Nanobody variants against a Eubacteriales head-tail adaptor protein

The target is a head-tail adaptor protein from Eubacteriales: MLGNPELERALLEQTYDGVMTVTGASKQEVGGETVVTPDAVLHENIPCALSFSGTPDSKTDANSGQISYQATIYCAPDLTVPAGCRIAVQQYGATYRLKYSGESAVYPTHQQLSAVREERV

The starting nanobody (VHH), numbered sequentially along its chain: EVQLLESGGGLVQPGGSLRLSCAASGFTFSDADMSWVRQAPGKGPEWVSGIDSIGSLAWYADSVKGRFTISRDNSKNTLYLQMNSLRAEDTAVYYCARIYNYIINDLNSIDYRGQGTLVTVSS

Co-folded model of the target and the binder:
Amino acid sequence: MLGNPELERALLEQTYDGVMTVTGASKQEVGGETVVTPDAVLHENIPCALSFSGTPDSKTDANSGQISYQATIYCAPDLTVPAGCRIAVQQYGATYRLKYSGESAVYPTHQQLSAVREERV
Amino acid sequence: EVQLLESGGGLVQPGGSLRLSCAASGFTFSDADMSWVRQAPGKGPEWVSGIDSIGSLAWYADSVKGRFTISRDNSKNTLYLQMNSLRAEDTAVYYCARIYNYIINDLNSIDYRGQGTLVTVSS
Repeated sequence: MLGNPELERALLEQTYDGVMTVTGASKQEVGGETVVTPDAVLHENIPCALSFSGTPDSKTDANSGQISYQATIYCAPDLTVPAGCRIAVQQYGATYRLKYSGESAVYPTHQQLSAVREERV
Repeated sequence: EVQLLESGGGLVQPGGSLRLSCAASGFTFSDADMSWVRQAPGKGPEWVSGIDSIGSLAWYADSVKGRFTISRDNSKNTLYLQMNSLRAEDTAVYYCARIYNYIINDLNSIDYRGQGTLVTVSS
């Protein structure tokens, strides 16, 4: 049976338990000049799923503050997310602040944004 | 060294309003996400609100959503909490806190907090 990408996308999106907000630079042309609004809200209330990738051993997560460096955000395939954006995800009672690396894998039913945690040193 | 100094607490009747301020020094304020945490008498600390480093995004605990507004002025290195429609259960010491980690509403993401300012809501 051949797959139906639109149906498959709709079923996948029913698994998205997170909501994300994307902020970053916005460019507009005013009077023939390019005006950059830094830190604008580019997307708001976007359904998503946040997954952390790293060492799968949960014991090392308890002993290392560095183990959750990589995160993958699953969202709509047609959403435009510029490199270097900040992404806030609310999922399962937690609010995460992440930075989009600029790397994504795009498929007919979704895309996978590669993000890293935003941390003070 | 990091310093956070809260002010603006006091005694207020239910339904009243207060505005808390937090003067920050010893770090680049505009690089830090910030939060307010409160501790009621005899209870553990509770995250109240958070704001990103530039002030474009704000988050609230359900218990205060719609009544409290967090804001910041990066030119003055100051964090604010506007508290409206105050209730007796809002009575607590309120702490200004710096967030160092990526989970905004987790108390374990706080690396510094101030001495606090007392808010008493009493009829």

All structures and changes in binding described here are computed predictions, not measurements.

1. A32W ranks worse than the starting design. In CDR1, A32 only grazes target R120, and with tryptophan there the nanobody cannot be placed reliably on the target. The large ring may be hard to accommodate in this sequence context, but there are no dependable contacts to show why. The start remains the incumbent, meaning the best design so far and the basis for the next trial.

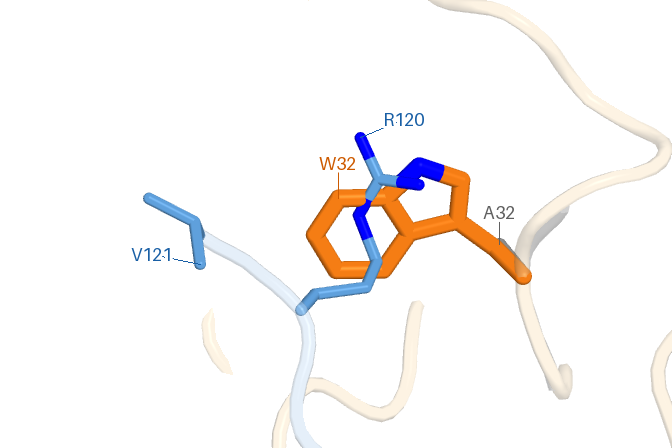
A32W overlaid on the earlier pose near target R120 and V121, with the old side chain gray, the new one orange and target residues blue. Here and below, any dashes link polar atoms that lie close in one sampled model; the text goes by what most predictions agree on, which may be fewer bonds.

2. I54V/S56G/I104F is predicted to diminish binding sharply and is dropped. In the incumbent's CDR2, I54 rests against target D39, and S56 lightly touches target T23 and D39. In CDR3, I104 pairs its backbone with target T95 and lies against T95 and R97. The variant's binding position is uncertain. A rigid ring at 104 might disturb the pairing, though trimming two CDR2 side chains could also contribute.

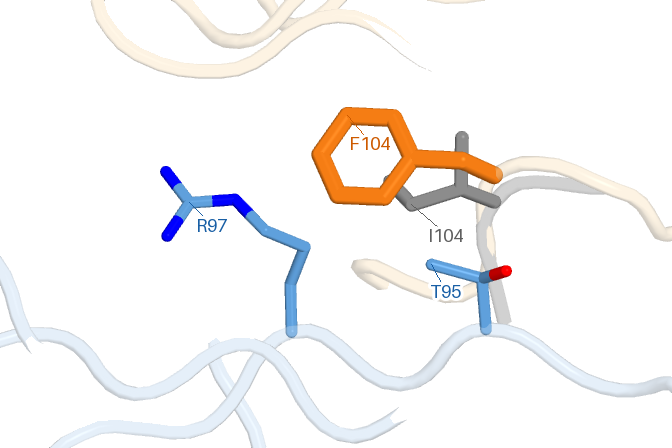
I104F overlaid on the earlier pose, with target T95 and R97.

3. With N101S, predicted affinity is higher. The CDR3 asparagine only brushes target E118, whereas serine sits against target E119 and hydrogen-bonds to it. The binder's neighbouring Y102 also gains contact with E119. A short side chain with a hydroxyl seems to suit this acidic loop, offering a hydrogen bond at close range. This variant becomes the incumbent.

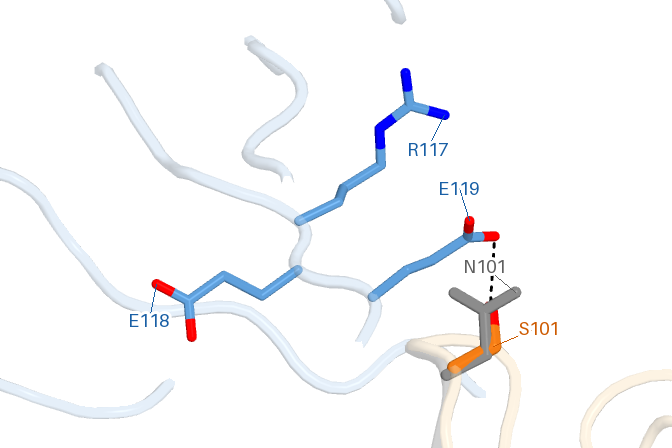
N101S beside target R117, E118 and E119.

4. S56V ranks higher and is carried forward. Serine at this CDR2 position has only a glancing contact with target D39, while valine lightly touches target T23, D39 and V41. Binder L57 also picks up packing against target T21. The contacts are modest, but a small branched hydrophobe plausibly complements the threonine and valine methyl groups on these strands.

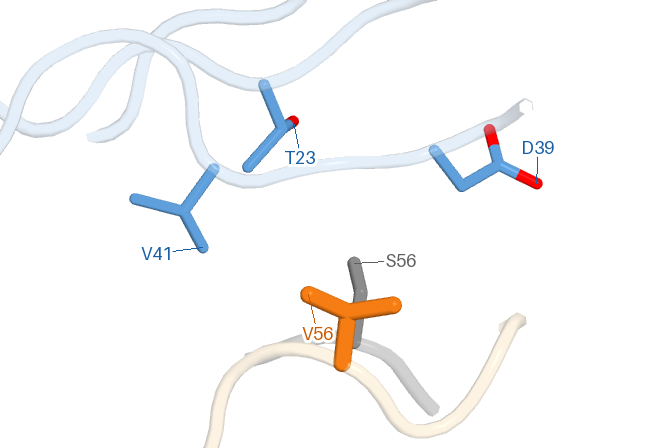
S56V with target T23, D39 and V41.

5. For V56T/S101P/Y102E, the predicted effect is strongly negative, so the incumbent stays. Binder Y102 normally lies against target Y69, Y96, R117 and E119 and pairs its backbone with R97. Glutamate removes that ring and would bring negative charge near target E119. Proline removes the hydroxyl at 101 and restricts the backbone, and threonine makes 56 more polar. No reliable complex emerges, and the three effects cannot be separated.

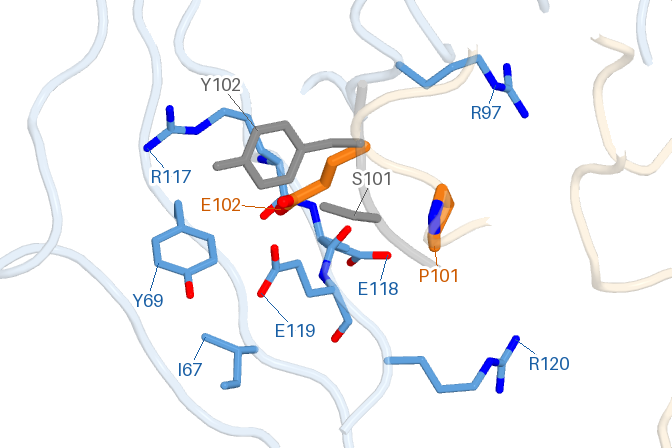
Y102E and S101P overlaid on the earlier pose, with target residues including Y69, R97, R117 and E119.

6. N105F ranks far lower and is not kept. In CDR3, N105 hydrogen-bonds to the backbone of target G93 and T95 and rests against A94. Phenylalanine's side chain can make neither bond, and the variant has no well-defined docking position. The likely lesson is that exposed target backbone needs a polar partner, for which extra hydrophobic area is a poor substitute.

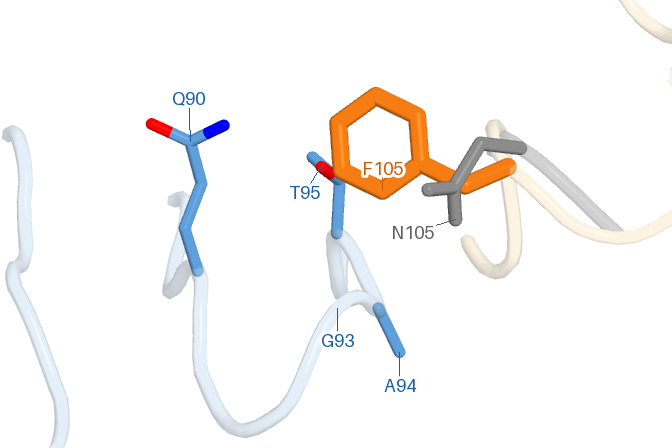
N105F overlaid on the earlier pose, with target Q90, G93, A94 and T95.

7. Predicted affinity is much lower with S101H. Histidine only skims target E118 and E119, losing serine's hydrogen bond and close fit, and binder Y102 also loses its E119 contact. A like-charge approach between binder R98 and target R120 disappears, but that does not compensate. Histidine can donate hydrogen bonds, so its size or geometry is probably the trouble. Serine stays.

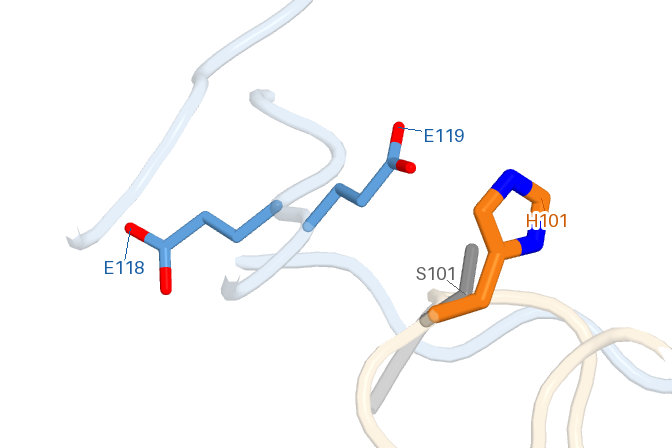
S101H next to target E118 and E119.

8. A32W, now on a design carrying S101 and V56, ranks about the same as the incumbent. Alanine has no consistent target contact here, while tryptophan lies against target R120, and binder R98 no longer sits close to that arginine. Both changes look helpful, so the contacts do not explain the flat result. The swap is not adopted here, though the difference from trial 1 suggests that context matters.

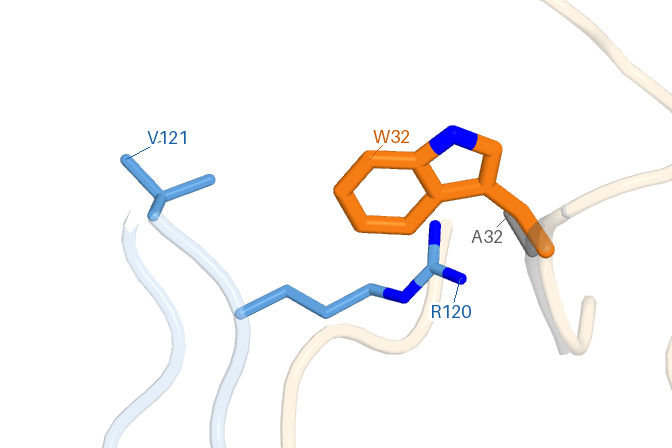
A32W beside target R120 and V121.

9. L57Y/S101R/I104Y ranks far worse and is discarded. In the incumbent, L57 covers target T21 and T23, S101 bonds to target E119, and I104 fits against target T95 and R97. All three get larger side chains, and the variant cannot be positioned with confidence. Crowding is a reasonable guess, consistent with histidine at 101, but no single swap can be blamed.

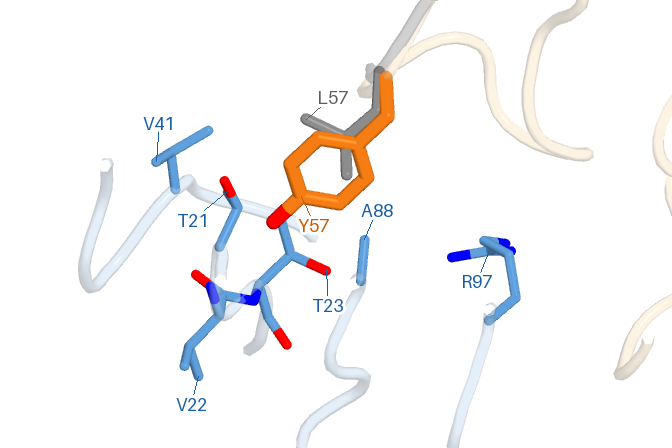
L57Y overlaid on the earlier pose, with target residues including T21, T23, V41 and A88.

10. The predicted effect of Y100N is negative. This CDR3 position keeps its backbone hydrogen bond to target R120, but its packing shifts from target E119 to R120. Binder S101 also loses its packing against E119. In this incumbent, tyrosine may help seat the loop against the glutamate, and it is retained.

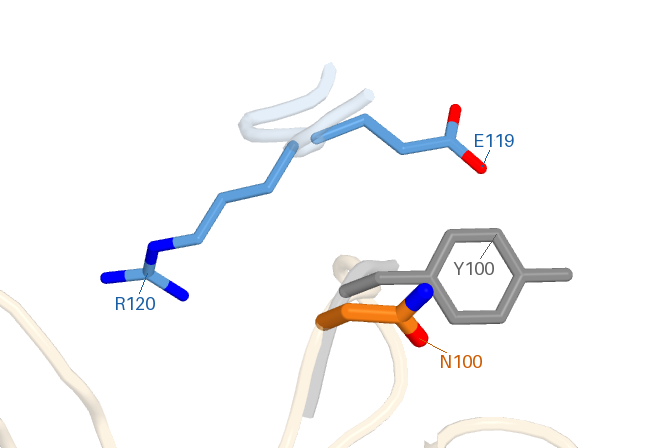
Y100N with target E119 and R120.

11. V56Y is predicted to diminish binding greatly. Valine's light contacts with target T23, D39 and V41 vanish, and tyrosine finds no stable partner in their place. Binder Y100 gains contact with target R120 without offsetting the loss. The ring may be too long to use the patch that valine reaches, although such faint contacts hardly explain so large a drop. Valine stays.

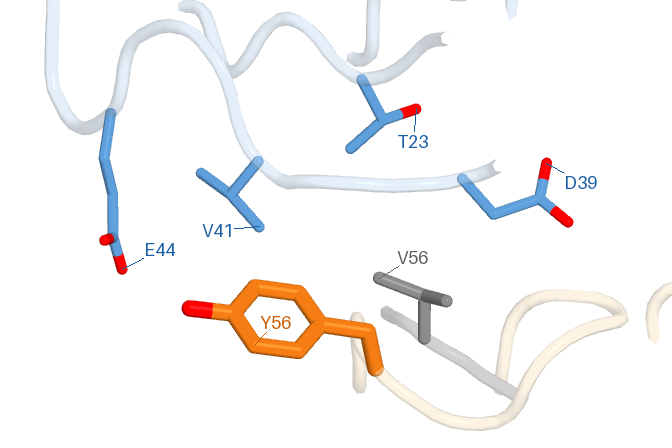
V56Y with target T23, D39, V41 and E44.

12. D33W/L57N/W59Y ranks much lower than the incumbent and is set aside. In CDR1, D33 forms a salt bridge with target R97, which tryptophan cannot replace. In CDR2, the leucine against target T21 and T23 becomes polar, and the ring against target T95 and R97 shrinks. The modelled complex is unreliable. Losing the charge pair is a plausible cause, but this trial does not isolate it.

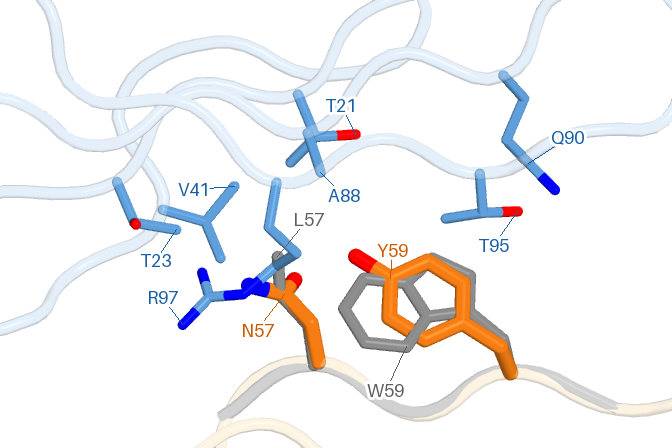
W59Y and L57N overlaid on the earlier pose, with target residues including T21, T23, T95 and R97.

13. With R98W/S101N/Y102R, predicted affinity is far lower, and the incumbent holds. Replacing binder R98 removes a positive charge near target R120, which might help by itself. However, the other CDR3 swaps undo the gain at 101 and replace a well-packed tyrosine with a positive charge near target R97 and R117. These explanations are tentative, since the variant yields no trustworthy arrangement.

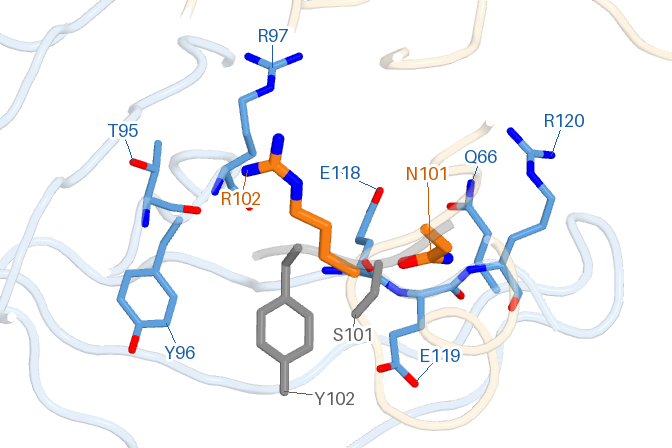
Y102R and S101N overlaid on the earlier pose, with target residues including Y96, R97, E118 and E119.

14. D52E/W59L/I104H has a large negative predicted effect and is not carried forward. In CDR2, D52 makes only marginal contact with target R97, but binder W59 and I104 both press against target T95 and R97. A smaller residue at 59 and a polar ring at 104 could erode that shared patch. How the variant would dock is unclear, as is each swap's share of the loss.

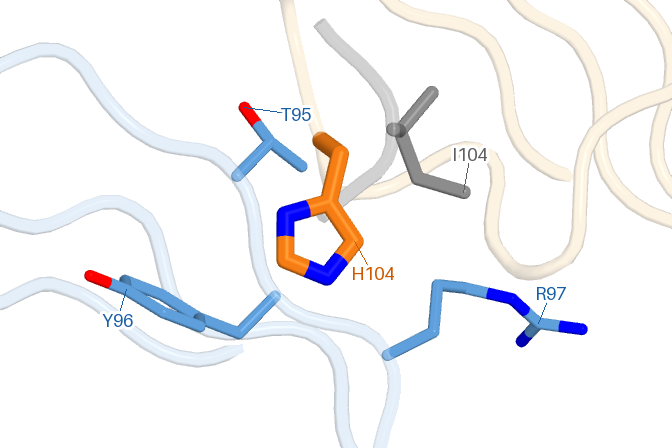
I104H overlaid on the earlier pose, with target T95, Y96 and R97.

15. A32W/D52S/I54S is predicted to boost binding and becomes the incumbent. W32 lies against target R120, position 52 trades a faint contact with target R97 for one with R86, and S54 keeps the contact with target D39 while adding a hydrogen bond. CDR3 adjusts too: Y100 and S101 gain backbone hydrogen bonds to target R97 and lose their packing against E119, Y102 reaches target F52, and R98 is no longer close to target R120. A hydroxyl should suit an aspartate better than isoleucine does, but the credit belongs to the set, particularly as A32W alone is neutral in trial 8.

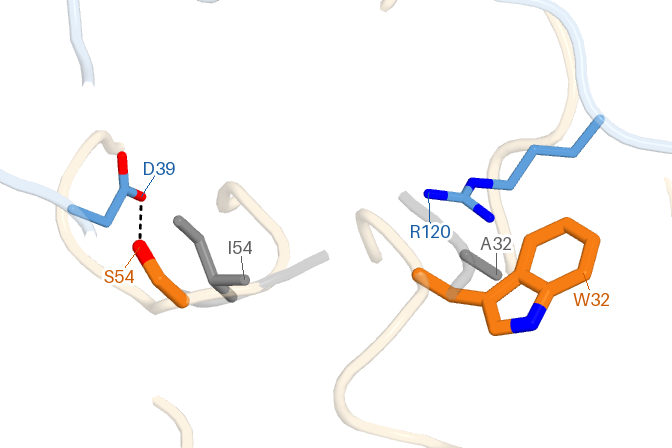
I54S and A32W with target D39 and R120.

16. Y100N, repeated on the new incumbent, leaves predicted affinity essentially unchanged. Asparagine keeps the backbone pairing with target R120 and adds another bond to its backbone. Binder S53 gains a hydrogen bond to target R97, and binder V56 settles against target T23. In exchange, binder positions 100 and 101 lose their bonds to target R97, S101 loses its bond to target E119, and D33 loses a salt bridge to target R86. Gains and losses appear to cancel, and unlike in trial 10, tyrosine has no E119 packing to give up. Y100 stays.

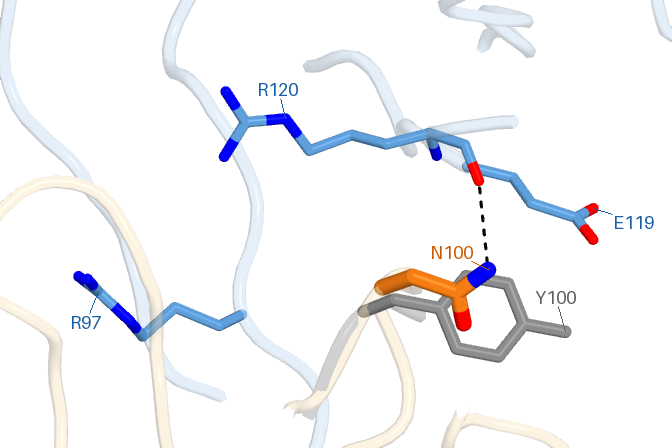
Y100N with target R97, E119 and R120.

17. I104E ranks far worse, leaving the incumbent in place. Isoleucine pairs its backbone with target T95 while its side chain lies across T95 and R97. Glutamate might look like a partner for that arginine, yet the variant has no convincing bound position. This suggests that the site needs the nonpolar surface and strand-favoring shape of isoleucine more than an opposite charge.

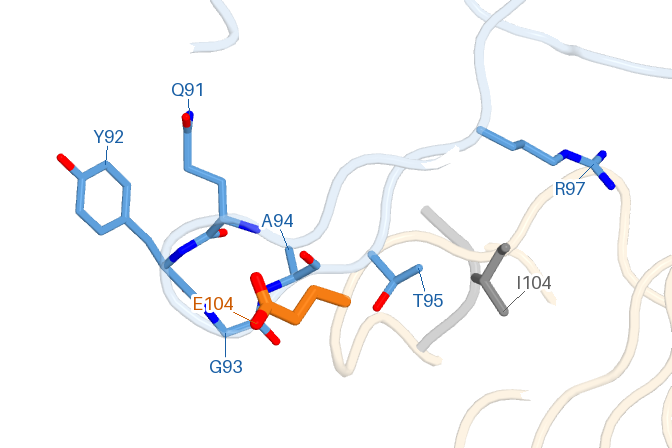
I104E overlaid on the earlier pose, with target residues including G93, A94, T95 and R97.

The best design overall comes from trial 15, carries A32W/D52S/I54S/S56V/N101S and ranks far better than the start: EVQLLESGGGLVQPGGSLRLSCAASGFTFSDWDMSWVRQAPGKGPEWVSGISSSGVLAWYADSVKGRFTISRDNSKNTLYLQMNSLRAEDTAVYYCARIYSYIINDLNSIDYRGQGTLVTVSS

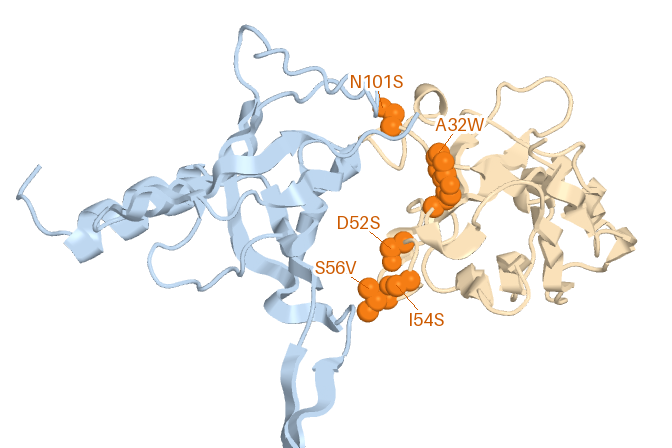
The whole final complex, with the target pale blue, the binder pale orange and side chains that differ from the start as orange spheres.

The predictions favor a binder whose CDR3 runs along the target's T95 to R97 strand and the nearby R117 to R120 segment. In the confidently modelled final complex, binder Y100, Y102 and I104 supply backbone pairing, the Y102 ring meets target F52, Y96 and R117, and binder I103 also rests against Y96. Single swaps give the clearest support for a small hydroxyl at 101, a branched hydrophobe at 104 and a side chain at 105 that can hydrogen-bond to target backbone. The aromatic at 102 is supported by its contacts and by combined swaps only, and the value of tyrosine at 100 depends on context.

Around that core, the favored design pairs an acidic D33 with target R86 and R97, sets L57 against target T21 and T23, and lays W59 against target T95. A compact hydrophobe is preferred at 56. Serines at 52 and 54 and tryptophan at 32 are favored as a group, with S54 bonding to target D39 and W32 covering target R120. The predictions argue against rings at binder positions 56, 101 and 105, against an acid at 104, and against combinations that replace the packing residues at 57, 59, 102 or 104.